Biochemist: Which surface of the target does the binder cover?

Structural biologist: A patch of strands, loops and a short helix on a DUF2452 domain-containing protein from Neoptera. All structures and outcomes here are computed, not measured.

Biochemist: The target sequence is: MKRKWTFSMDMTDPATMLVERNKAPKGCELVNPFRTGRHSPSDLVELAREIQLADNTVRATACGKLQVIAEQVRFLQQQAQRVLEEARDDQQRHHAHCNFKRVPGHVYHLYRRPSGEAYWSMLSPREWGAGMPEQEYLGPFRLEHDMSWTPGDRLEQRSAELAQLTGLLDAGARGGGVSIGRALMMDTDP

The starting minibinder is: SEEEEMMEKLMRLMQQMMQAPPDSEEGKKARREFLQLYKYMMKHAGSGEARKRLRDFVSSFFFG

The two are predicted to dock like this:
């Protein structure tokens, strides 16, 4: 059975403030007796409420910040897993049998024999036509200059990403702090 | 024989495809000529067994 701790931060109560042990009929403390007696239960209750409100606010703020951090950690973990999976896939693709030299920048076609062995070919199923051997077609892949393999359905996306990266690197190599704002400033003249 | 000459030409075209740079005009030409010759030989094979042997030979060359 679980209980809520409501008194871990209640430093204002010697056991006299709580209902049963703390004596004092805690009916209504509408009058503000703390200001006259300094030990009035009403003044202590108000102080405890202020402490609890501040504590709840700090706790809520910390929870919010931790939730953002936890989501960032989950995102980074997913990215790391993608990198590892892509590296494993690329390594397996490099180990597929190939009887020709593969050149970065070009699309090659991956097939699988009924025996389970994977092979590279220069020819697509369309080019083979009716003469296509009995193989499972695994799709087209472009060998990138970093030796990764880009699936055919991602070729345009990868090309756009590489073009954007090349543009950023060229701007950085010229020593300029190039940004989108800098490009816009070129329209404003000297 | 004529068949042997066609097989030798087919083999040369396959080797040129594998050795030439993919974007080169030599590689593109070899690819087109290979496909034309291969489809011609498949269409005019004298028997289904001859067609199967040709397909198996070409498959063995490209798929190891």
């Amino acid at each position: 059975m679980k209980r809520k701790w409501t008194f871990s931060m209640d430093m204002t109560d010697p056991a006299t403030m709580l209902v049963e042990r703390n004596k004092a009929p805690k009916g209504c403390e509408l009058v503000n007796p703390f200001r006259t007696g300094r030990h009035s239960p009403s003044d202590l209750v108000e102080l405890a409420r202020e402490i609890q409100l501040a504590d709840n606010t700090v706790r809520a703020t910390a929870c919010g910040k931790l939730q953002v951090i936890a989501e960032q950690v989950r995102f980074l973990q997913q990215q790391a897993q993608r990198v590892l999976e892509e590296a494993r896939d690329d390594q397996q693709r490099h180990h597929a049998h190939c009887n020709f030299k593969r050149v970065p920048g070009h699309v090659y076609h991956l097939y699988r024999r009924p025996s389970g062995e994977a092979y590279w070919s220069m020819l697509s199923p369309r080019e083979w036509g009716a003469g296509m051997p009995e193989q499972e077609y695994l799709g087209p892949f472009r060998l990138e200059h970093d030796m990764s393999w880009t699936p055919g359905d991602r070729l345009e996306q990868r090309s756009a990403e590489l073009a954007q990266l090349t543009g950023l690197l060229d701007a950085g190599a010229r020593g300029g702090g190039v940004s989108i704002g800098r490009a816009l400033m070129m329209d404003t003249d000297p | 024989s004529e068949e042997e000459e066609m097989m030798e030409k087919l083999m040369r075209l396959m080797q040129q495809m594998m050795q030439a740079p993919p974007d080169s005009e030599e590689g593109k030409k070899a690819r087109r000529e290979f496909l034309q010759l291969y489809k011609y030989m498949m269409k005019h094979a004298g028997s289904g067994e001859a067609r199967k042997r040709l397909r198996d030979f070409v498959s063995s060359f490209f798929f190891g």

The binder has 64 residues, so higher numbers belong to the target. Each variant is compared with the reference, the best design so far. What does E2L/P22M/S59A do?

Structural biologist: Glu2 is in helix 1, Pro22 in the following loop and Ser59 in helix 3. The starting design has no reliable placement on the target, so their partners are unknown. The variant is predicted to bind worse, but its placement is also uncertain, and no contacts explain the difference.

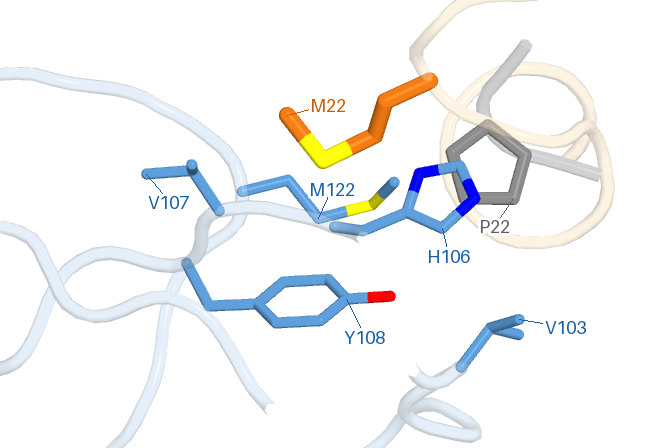
P22M near the target's Val103, His106 and Tyr108, with the old side chain gray, the new one orange and target residues blue. The close-ups each come from a single predicted structure, whose polar contacts are dashed; the description keeps to bonds found in a majority of the models.

Biochemist: And M18A/R31Q/M42Q?

Structural biologist: Met18 is in helix 1, Arg31 and Met42 in helix 2, all without assignable contacts. Predicted binding is reduced. Again neither model settles on the target, so the cause is unclear.

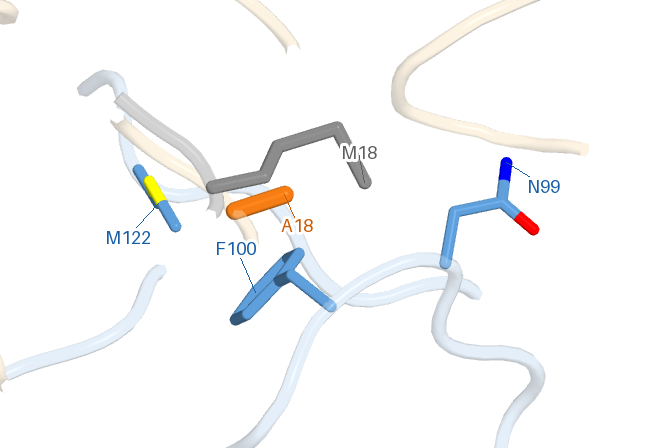
M18A beside the target's Asn99, Phe100 and Met122.

Biochemist: What about F63I?

Structural biologist: Phe63 ends helix 3, its partners likewise unknown. Predicted binding is improved, and this becomes the reference. The binder now has a credible position, with Ile63 against Arg113 and Tyr119 and its backbone hydrogen-bonded to His97. Isoleucine may let the helix end seat better than phenylalanine does, though ring size alone need not be the reason.

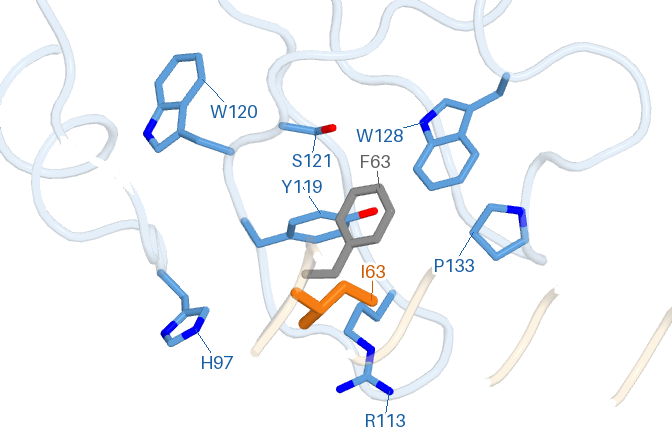
F63I among the target's His97, Arg113 and Tyr119.

Biochemist: How does P22L/M42H/R55L fare?

Structural biologist: Pro22 rests on Val103 and His106, and Met42 on Gly131. Arg55, in helix 3, hydrogen-bonds to the Ala130 backbone and lies along Gly131, Met132 and Pro133. The variant is predicted to bind far worse, and its placement becomes unreliable. Leucine cannot make arginine's hydrogen bond, and losing proline may loosen the loop, but the changes cannot be judged separately.

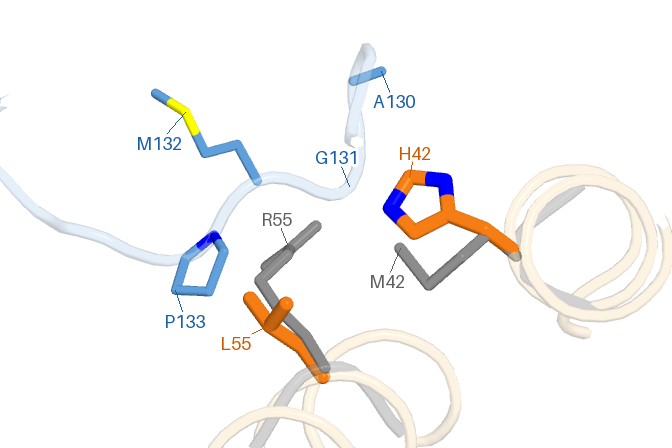
R55L and M42H by the target's Ala130, Gly131, Met132 and Pro133.

Biochemist: What happens with R55Y/F62W/G64F?

Structural biologist: Arg55 holds that same target loop. Phe62, in helix 3, contacts Leu123 and Trp128, with a backbone hydrogen bond to Asn99, while the terminal Gly64 grazes His97 and Asn99. Predicted binding is reduced.

Tyr55 meets Trp128 and Pro133 and hydrogen-bonds to Gln135 instead of Ala130. Trp62 keeps the Asn99 bond and lies against Phe100, Met122 and Leu123, and Phe64 only brushes Asn99. The binder's Phe34 gains Leu123, but Tyr38 and Met42 lose Gly131. Together, the bulky rings may push helix 2 off that loop.

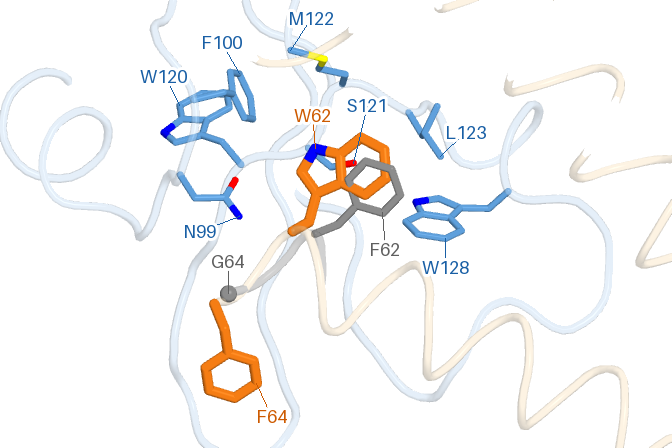
F62W and G64F near the target's Asn99, Phe100, Met122 and Leu123.

Biochemist: And R55K/F62E/I63Y?

Structural biologist: Arg55 again bonds to Ala130, Phe62 touches Leu123 and Trp128, and Ile63 sits against Arg113 and Tyr119. This variant is predicted to bind better, and all three changes carry forward.

Lys55 preserves arginine's contacts. Glu62 keeps the Asn99 backbone bond, lies against Tyr119 and Ser121, and hydrogen-bonds to Ser121. Tyr63 retains Arg113 and Tyr119 while both touching and hydrogen-bonding to His97 and Glu117. In helix 2, Phe34 and Leu35 gain Leu123, though Met18 loses Met122. A glutamate and a hydroxyl-bearing ring plausibly suit this polar patch, but no single change can take the credit.

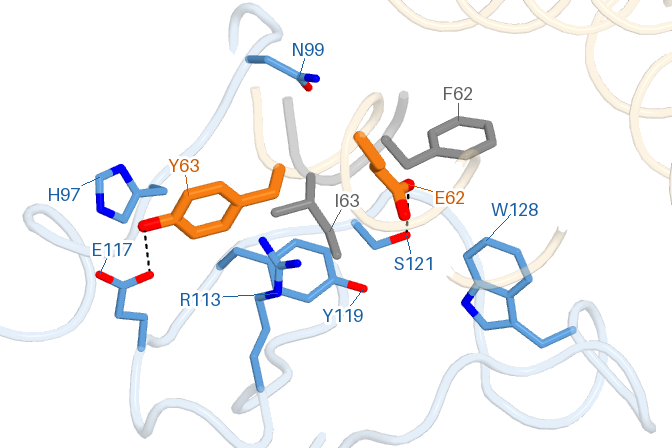
I63Y and F62E with the target's His97, Glu117, Tyr119 and Ser121.

Biochemist: What does K39H/G64S do?

Structural biologist: Lys39, in helix 2, only skims Glu127, and Gly64 has little contact with Asn99. Predicted binding is improved, making this the new reference. His39 hydrogen-bonds to the Glu127 backbone and leans on Trp128, while the Ser64 backbone bonds to His97. Glu62 loses its close fit against Ser121 but keeps the hydrogen bond. The likely benefit is that loosely engaged positions become anchored, though either change could be responsible.

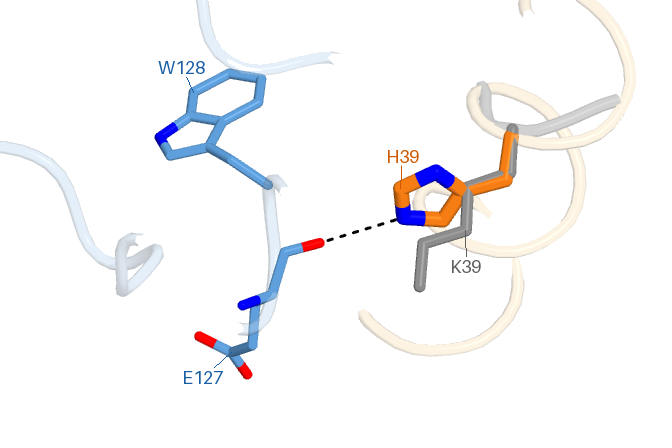
K39H next to the target's Glu127 and Trp128.

Biochemist: What about S59A alone?

Structural biologist: Ser59 lies against Pro133. Predicted binding is essentially unchanged, so serine stays. Ala59 keeps that contact and adds a backbone hydrogen bond to Arg113, and Met17 in helix 1 reaches Leu123. The serine hydroxyl seems dispensable.

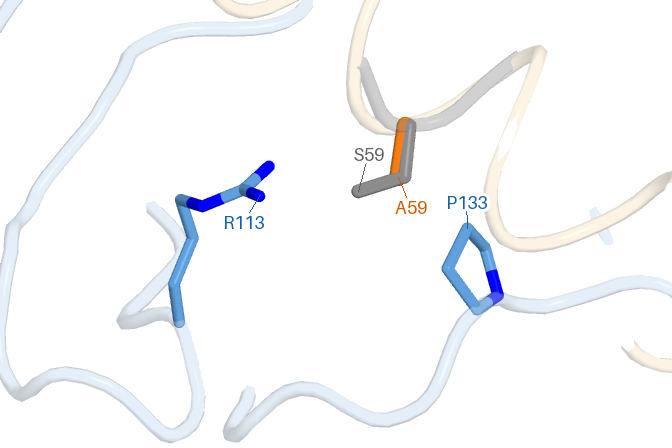
S59A with the target's Arg113 and Pro133.

Biochemist: And M18D?

Structural biologist: Met18 touches Asn99 and Phe100. The variant is predicted to bind about as well, and the reference stands. Asp18 touches both, and Phe34 gains Trp128. A long hydrophobic side chain is apparently unnecessary here.

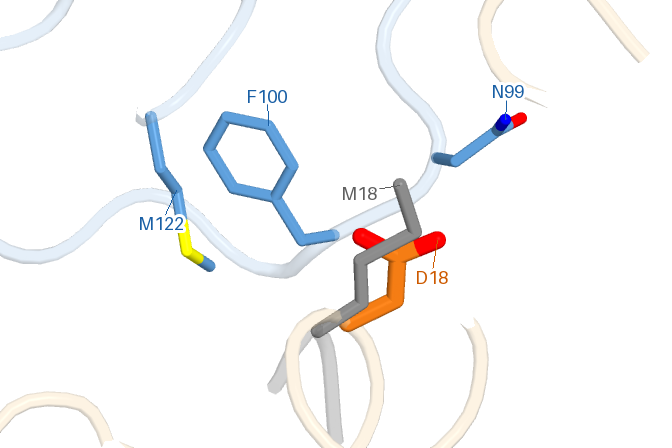
M18D beside the target's Asn99 and Phe100.

Biochemist: How does M18D/P22M compare?

Structural biologist: Met18 has those same partners, and Pro22 sits on Val103 and His106. Predicted binding is greatly reduced. Asp18 keeps its contacts, but Met22 trades Val103 for Tyr108 while retaining His106. Arg31 loses Leu123, despite added backbone bonds involving His39 and the target's Trp128, and Ser59 and the target's Arg113. Since M18D alone is neutral, P22M is implicated, at least in this pairing. Proline's rigid ring may hold the loop against Val103 as flexible methionine cannot.

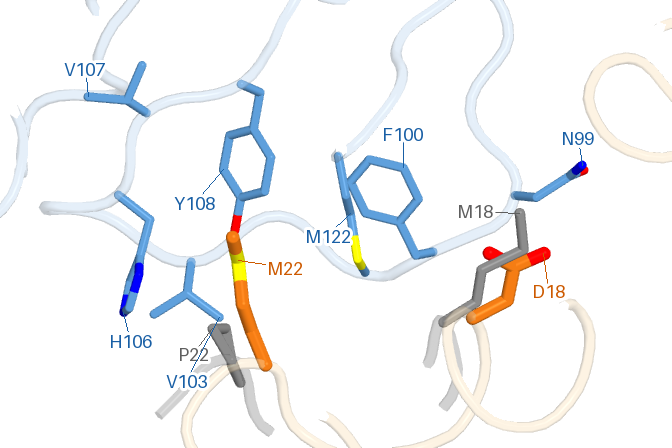
M18D and P22M near the target's Asn99, Phe100, Val103, His106 and Tyr108.

Biochemist: And M18D/P22M/S59A?

Structural biologist: The old residues contact Asn99 and Phe100, Val103 and His106, and Pro133, respectively. The variant is predicted to bind worse. Met22 again swaps Val103 for Tyr108, Asp18 loses Phe100, and Ala59 stays on Pro133. His39 adds a bond to the Trp128 backbone. Losing proline remains the likely cause, though the contacts do not explain the smaller drop.

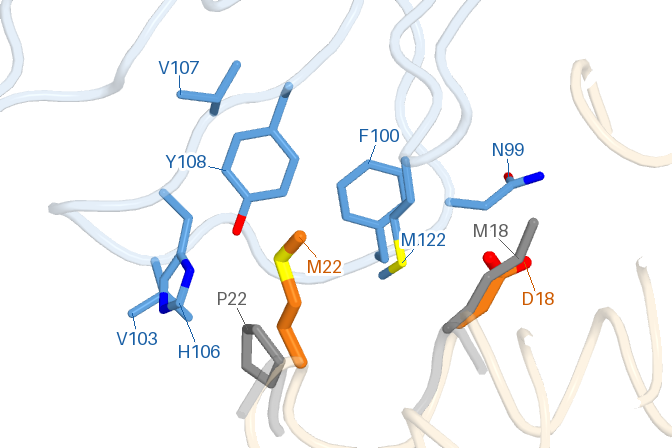
P22M and M18D with the target's Asn99, Phe100, Val103, His106 and Tyr108.

Biochemist: What happens with E4M/M18D/R53E?

Structural biologist: Glu4 in helix 1 and Arg53 in helix 3 have no lasting target partners, while Met18 touches Asn99 and Phe100. Predicted binding stays about level, so nothing is adopted. Met4 and Glu53 remain unengaged, which probably explains why even a charge reversal is tolerated. Asp18 keeps both partners, and extra contacts from Met17, Phe34 and Ser59 bring no evident gain.

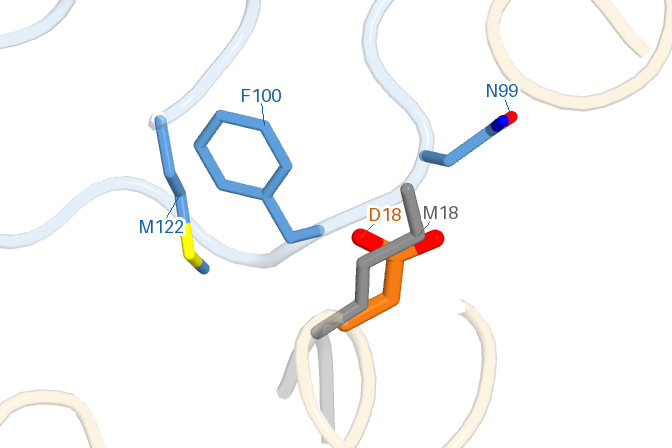
M18D by the target's Asn99, Phe100 and Met122.

Biochemist: And A50L?

Structural biologist: Ala50, in helix 3, does not consistently touch the target. Predicted binding is about the same, and alanine stays. Phe34 and His39 make additional contacts with Trp128, but Leu50 finds no partner, so its greasy surface presumably goes unused.

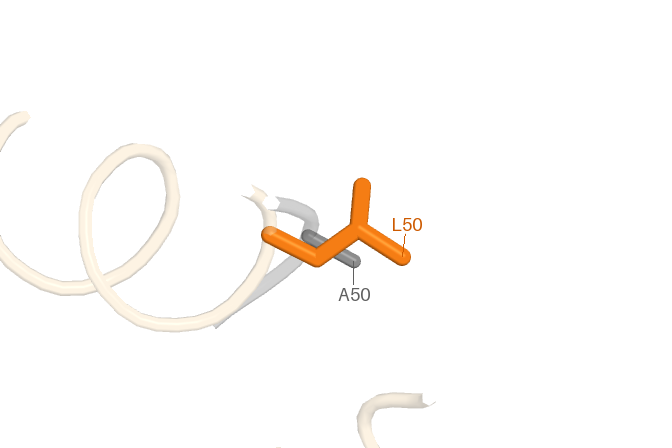
A50L, with no target residue close enough to draw.

Biochemist: What about F34Y/L35F/F61H?

Structural biologist: Phe34 and Leu35 both press on Leu123, and Leu35 also meets Glu127. Phe61, in helix 3, bonds to Asn99 through its backbone. The variant is predicted to bind much worse and cannot be placed reliably. An added hydroxyl and a larger ring may crowd Leu123, or histidine may unsettle helix 3, but these possibilities cannot be separated.

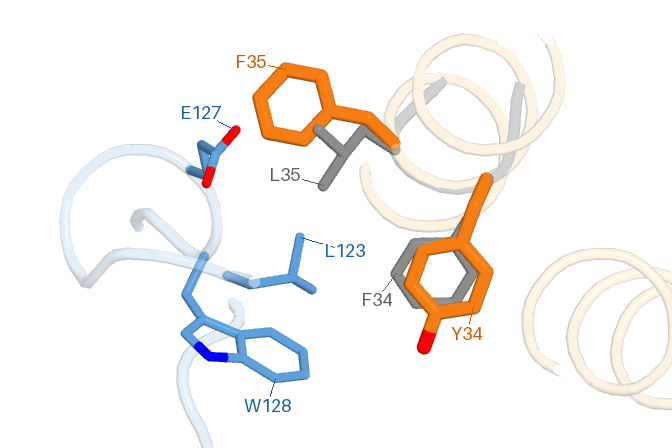
L35F and F34Y, overlaid on the earlier design's pose, near the target's Leu123, Glu127 and Trp128.

Biochemist: And K29R?

Structural biologist: Lys29, in helix 2, has no regular contact with the target. Predicted binding is practically unchanged, and lysine stays. Arg29 also finds no partner, as seems reasonable for a conservative swap outside the interface. Arg31 loses Leu123 and Ser64 its His97 bond, without evident cost.

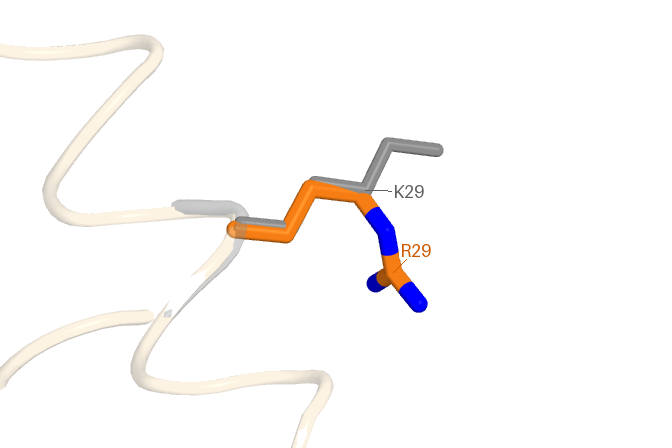
K29R, with no target residue near enough to show.

Biochemist: Which design is best overall?

Structural biologist: The one carrying K39H/R55K/F62E/F63Y/G64S. It is predicted to bind far better than the start, with a confidently modelled interface.

Its sequence is: SEEEEMMEKLMRLMQQMMQAPPDSEEGKKARREFLQLYHYMMKHAGSGEARKRLKDFVSSFEYS

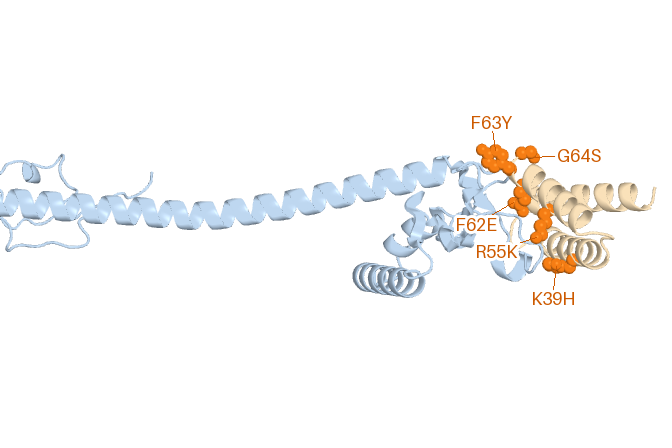
The final complex, with the target pale blue, the binder pale orange and side chains that differ from the start as orange spheres.

Biochemist: So what does this target want from a binder?

Structural biologist: The predictions favor a polar end to helix 3: Glu62 bonding to Ser121, Tyr63 reaching Glu117 across Arg113 and Tyr119, and the backbone of residues 61 to 64 meeting Asn99 and His97. They also favor a long hydrogen-bond donor at 55, lysine or arginine, for the Ala130 backbone.

Along helix 2, the favored design has hydrophobic Phe34 and Leu35 on Leu123, Arg31 salt-bridged to Glu127, Tyr38 and His39 combining rings against Trp128 with bonds to the target's backbone, and Met42 on Gly131. Several of these assignments rest on contacts and grouped changes alone. Positions 18 and 59 tolerate aspartate and alanine respectively, and the changes outside the interface offer no gain.

The predictions argue against replacing Pro22, introducing large aromatics at 55, 62 and 64 together, or disturbing 34, 35 and 61 together.